# Stepwise substitution of a nanobody directed at ribonuclease VapC

The target was ribonuclease VapC from Arcanobacterium: MKYLLDTNVISALRRPEKNQSVFDWAKNIPPEDTYICSLTAAEIGRGIKAIAAKDELQARVLTQWFEGQVLPAFSGRILSFDLDAALIFRNFEVPAKAPIDDAYIAAIAQAHGLTVVSRNTKHFLPLGIDVVSP

The starting nanobody (VHH) was: QVQLVETGGGLVQPGGSLRLSCTASGFTFSSSDMTWYRQAPGKQRELVAVIGSDGDGTNYTDSVRGRFTISRDNTKNMVYLQMNSLKPEDTAVYYCNVLLGPSWGQGTQVTVSS

The site comprised helical residues of the target, including Leu13, Pro16, Phe23, Gln69 and Phe74, and loop residues such as Pro31 and Arg77. Both chains are numbered sequentially, without an antibody scheme. All structures and effects on binding were computed, and none was tested experimentally. Each step was compared with the parent, the best design up to that point.

## 1. G57L+G101A

The binder's Gly57 (CDR2) grazed target Glu17, and its Gly101 (CDR3) grazed Pro31 and Ala73. The pair was predicted to compromise affinity and was discarded. No reliable pose emerged, and neither substitution could be blamed individually.

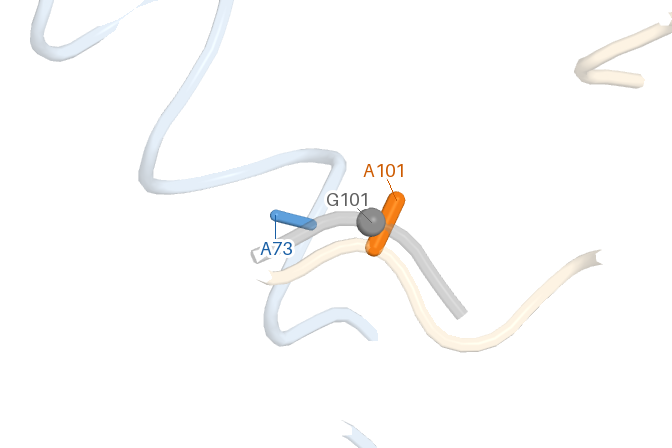
G101A beside target Ala73, with the old side chain gray, the new one orange and target residues blue. Each close-up shows one of several predicted models, with close polar atoms joined by dashes; a bond that most other predictions lack is treated as absent in the text.

## 2. G101T

This step changed only Gly101, at the edge of target Pro31 and Ala73. The expectation was that G101T strengthened binding, and it entered the parent. Threonine packed against Ala73, probably filling space that glycine had left empty.

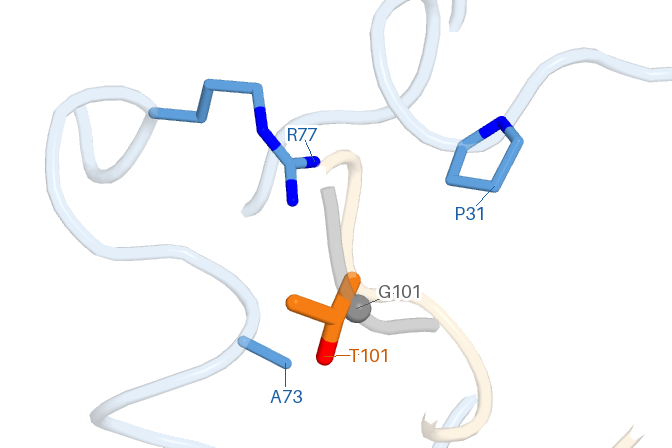
G101T with target Pro31, Ala73 and Arg77.

## 3. T101S

T101S removed a methyl group from the threonine resting on target Ala73. Predicted binding was essentially flat, and threonine stayed. Serine only brushed Pro31 and Ala73, so close packing was probably not the whole of threonine's advantage. Either residue may restrain the loop more than glycine.

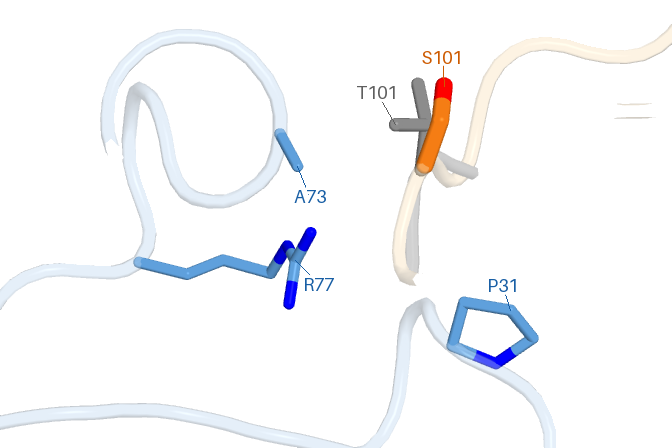
T101S with target Pro31, Ala73 and Arg77.

## 4. P102H

In the parent, CDR3 Pro102 lay against target Glu32 and Arg77. P102H severely compromised predicted affinity and was dropped. The variant could not be placed with confidence, perhaps because histidine was bulkier and lacked proline's backbone constraint.

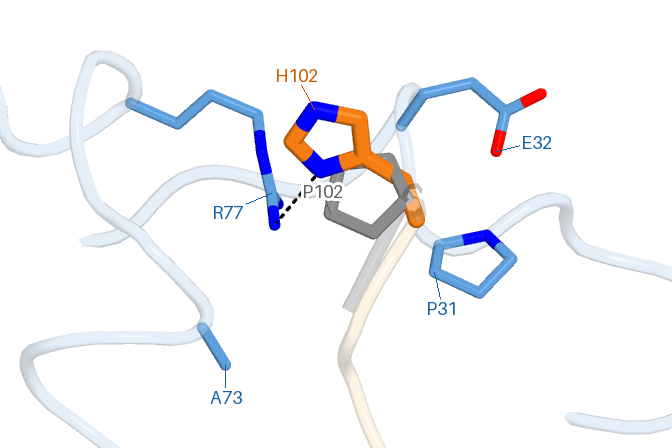
P102H with target Pro31, Glu32, Ala73 and Arg77.

## 5. S31I+L99R

Ser31 (CDR1) lightly touched target Gln64 and Gln69, while Leu99 (CDR3) packed on Leu13. The pair was expected to strengthen binding, and both were carried forward.

Ile31 packed against Gln64 and Gly68. Arg99 kept the Leu13 contact, reached Pro16 and hydrogen-bonded to the Leu13 backbone. Arginine suits such a site because its long stem can pack while its tip donates hydrogen bonds, although either substitution could have supplied the gain.

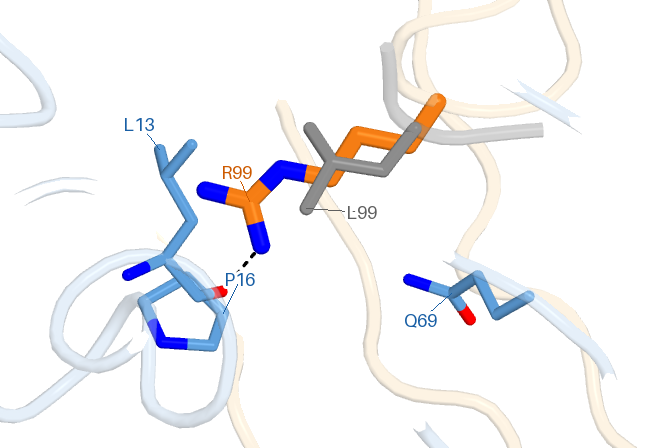
L99R with target Leu13, Pro16 and Gln69.

## 6. G57P

Proline replaced CDR2 Gly57, which skimmed target Pro16 and Glu17. Predicted binding fell sharply, and glycine was retained. No dependable pose was found. The turn may need backbone angles or clearance that only glycine readily provides.

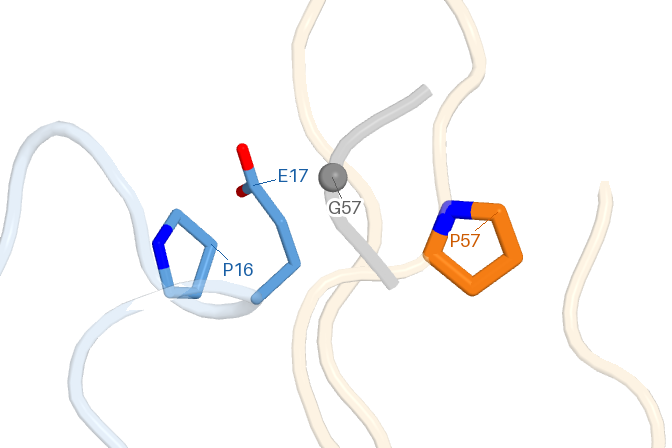
G57P laid onto the parent's pose, near target Pro16 and Glu17.

## 7. I31E

I31E placed an acid where CDR1 isoleucine had packed on target Gln64 and Gly68. It greatly reduced predicted affinity and was rejected.

Glutamate still packed on Gln64 and added a hydrogen bond to it, but the Gly68 contact disappeared, as did that between binder Leu100 and target Leu13. The new bond probably could not repay the cost of partly burying a charge.

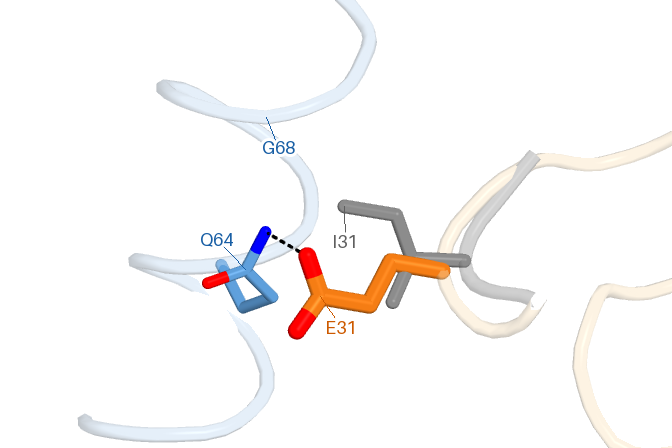
I31E with target Gln64 and Gly68.

## 8. V50P

Val50, at the start of CDR2, packed against target Pro16 and Phe23. V50P was expected to weaken binding greatly, so valine remained. The complex had no convincing pose. Proline lacks a backbone amide hydrogen and may have distorted the strand presenting this hydrophobic contact.

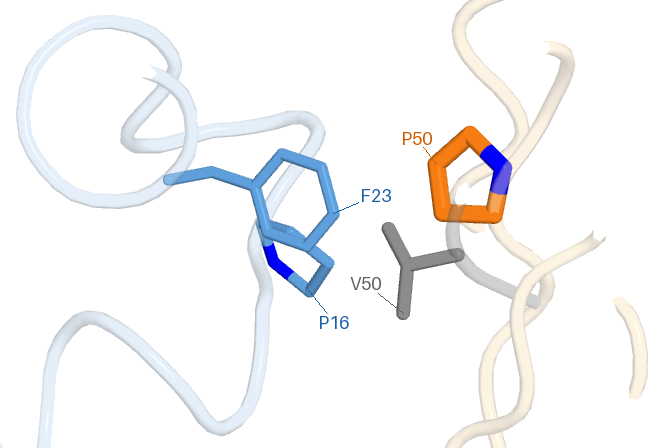
V50P with target Pro16 and Phe23.

## 9. S32P

The next proline replaced CDR1 Ser32, which made only slight contact with target Gln69. Computed binding stayed about level, and the parent was kept.

Pro32 packed on Gln69, binder Phe29 reached Glu67 and Gly68, and the Arg99 backbone hydrogen-bonded to Gln69, while Ile31 left Gly68. The contacts appeared to rearrange without net benefit.

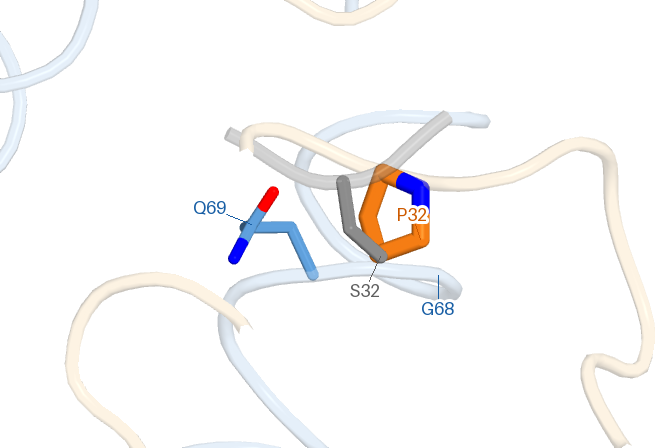
S32P with target Gly68 and Gln69.

## 10. V50G+G57S

Both substitutions fell in CDR2, where Val50 rested on target Pro16 and Phe23 and Gly57 bordered Pro16 and Glu17. Together they severely compromised predicted affinity, and neither was kept. No credible pose remained. Lost hydrophobic packing, a strained turn or both could have been responsible.

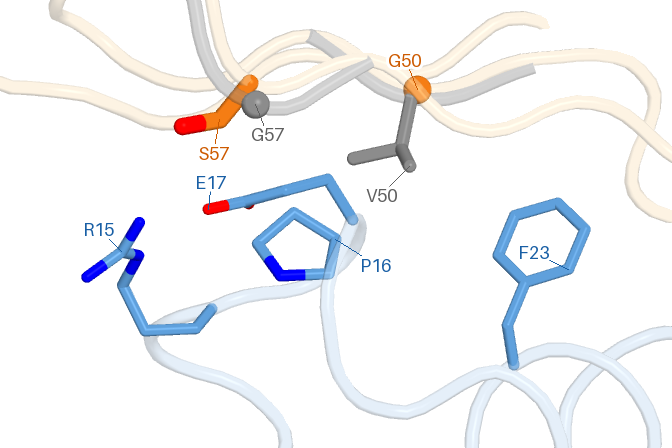
V50G+G57S laid onto the parent's pose, with target Arg15, Pro16, Glu17 and Phe23.

## 11. S32G+L100S

Ser32 grazed target Gln69, whereas CDR3 Leu100 packed on Leu13 and Phe74 and hydrogen-bonded to Arg77 through its backbone. The pair was expected to weaken binding substantially and was set aside. The pose became uncertain. Serine would cover the hydrophobic patch poorly, but a looser CDR1 could also have contributed.

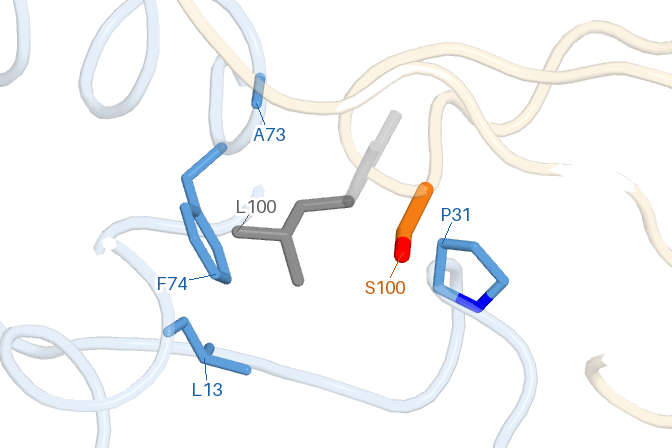
L100S laid onto the parent's pose, with target Leu13, Pro31, Ala73 and Phe74.

## 12. V50K

V50K put lysine in place of the valine contacting target Pro16 and Phe23. Predicted binding dropped steeply, and the parent stood. Again no pose was trustworthy. Like the earlier variants at this position, the result suggested a need for a compact, nonpolar residue suited to a strand.

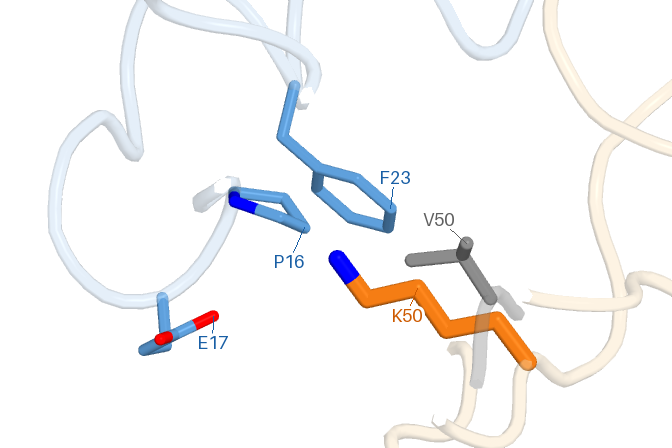
V50K with target Pro16, Glu17 and Phe23.

## 13. S32R

Arginine replaced Ser32 at the margin of target Gln69. S32R boosted predicted affinity and joined the parent.

Arg32 packed on Gln69, and the neighboring Ile31 gained a backbone hydrogen bond to that residue while losing Gly68. Proline had also packed on Gln69 without benefit, so the gain may have come from how CDR1 settled or from the added positive charge.

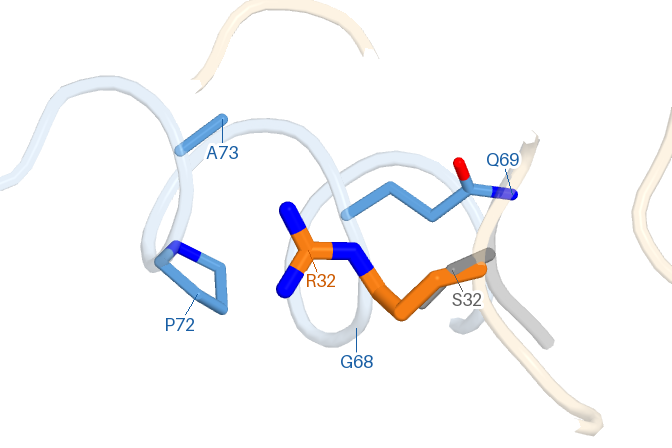
S32R with target Gly68, Gln69, Pro72 and Ala73.

## 14. I31N+D33F

Both CDR1 residues hydrogen-bonded to target Gln69 through the backbone, and Asp33 added side-chain hydrogen bonding and packing. The pair was expected to weaken binding greatly and was not adopted. No well-defined pose resulted. Phenylalanine cannot reproduce aspartate's side-chain bond, but its effect was not separated from that of Asn31.

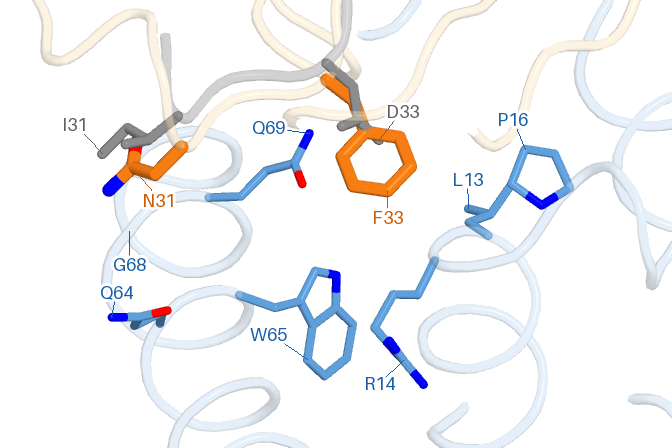
I31N+D33F with target Leu13, Pro16, Gln64, Gln69 and nearby residues.

## 15. N97D

N97D introduced a charge at the base of CDR3, where asparagine only brushed target Pro31. Predicted binding was far lower, and asparagine stayed.

Asp97 made no persistent target contact. Binder Asn59 lost its packing on Pro16, and Trp104 its hydrogen bond to Glu32. Repulsion from the target's Glu32 or a disturbed loop base might explain these indirect effects.

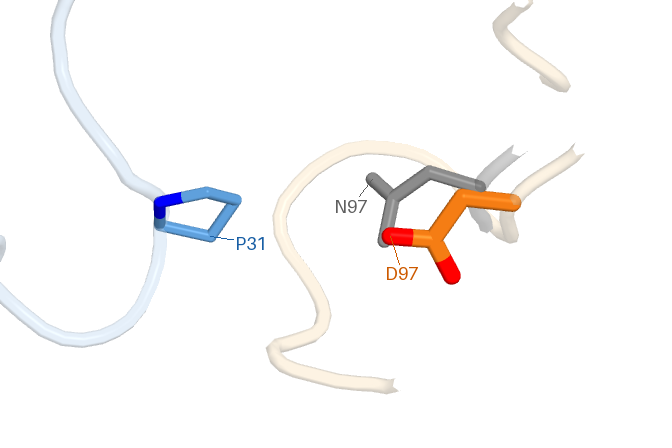
N97D near target Pro31.

## 16. L100F

L100F enlarged the CDR3 residue that packed on target Leu13 and Phe74 and bonded to Arg77 through its backbone. It largely spared predicted affinity, and leucine was retained.

Phenylalanine preserved those contacts and reached Ile10, but Arg99 lost Pro16 and Trp104 lost its bond to Glu32. The patch seemed to accept a larger hydrophobe at some expense to other contacts.

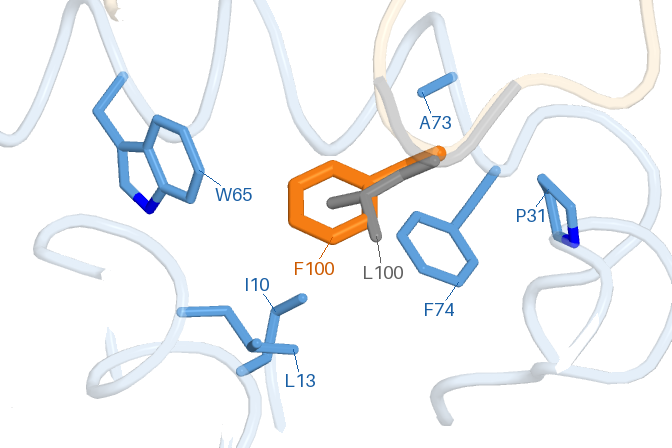
L100F with target Ile10, Leu13, Pro31, Trp65, Ala73 and Phe74.

## 17. R99E

R99E reversed the charge of the CDR3 arginine that packed on target Pro16 and hydrogen-bonded to the Leu13 backbone. It was expected to weaken binding severely and was discarded. No secure pose was obtained. Glutamate cannot donate a hydrogen bond to a backbone carbonyl and, unlike leucine or arginine, would probably have brought an unfavorable negative charge beside it.

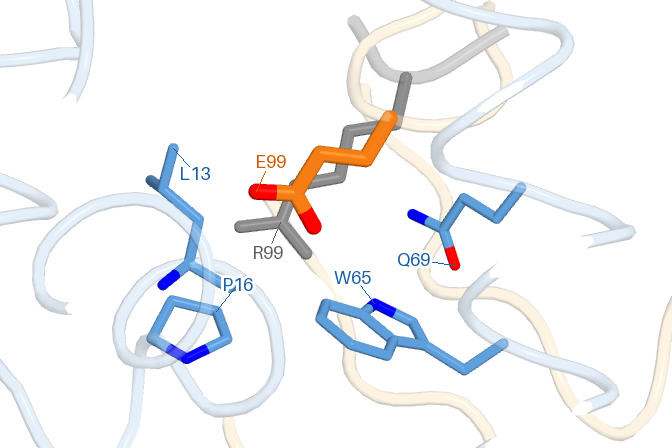
R99E with target Leu13, Pro16, Trp65 and Gln69.

## The resulting design and the preferences of the site

The best design, from step 13, carried S31I+S32R+L99R+G101T: QVQLVETGGGLVQPGGSLRLSCTASGFTFSIRDMTWYRQAPGKQRELVAVIGSDGDGTNYTDSVRGRFTISRDNTKNMVYLQMNSLKPEDTAVYYCNVRLTPSWGQGTQVTVSS

Its modeled interface was confident, and its predicted binding was far better than that of the starting nanobody.

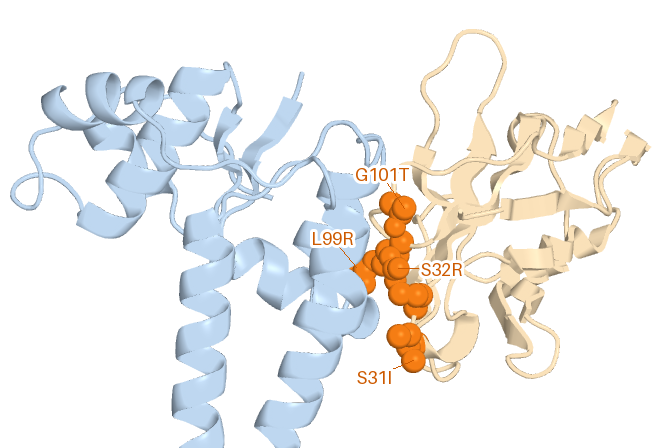
The final complex, with the target pale blue, the binder pale orange and side chains differing from the start as orange spheres.

The predictions favored nonpolar cover for two target patches: binder Val50 on Pro16 and Phe23, and leucine or phenylalanine at position 100 on Leu13 and Phe74. Around target Gln69 they favored Ile31, Arg32 and the hydrogen-bonding Asp33, and beside the Leu13 backbone the long donor Arg99, although Ile31 and Arg99 were introduced only together. A small hydroxyl-bearing residue suited position 101, even though Thr101 was not among the final contacts, and Pro102 suited target Glu32 and Arg77. Binder Tyr37, Leu47, Asn59, Thr61 and Trp104 completed the interface but were never varied.

The predictions disfavored acids at binder positions 31, 97 and 99, proline or lysine at 50, and histidine at 102. Every variant that replaced Gly57 also fared worse, though only proline was tried alone, so the models favored keeping that glycine despite its slight contact with the target.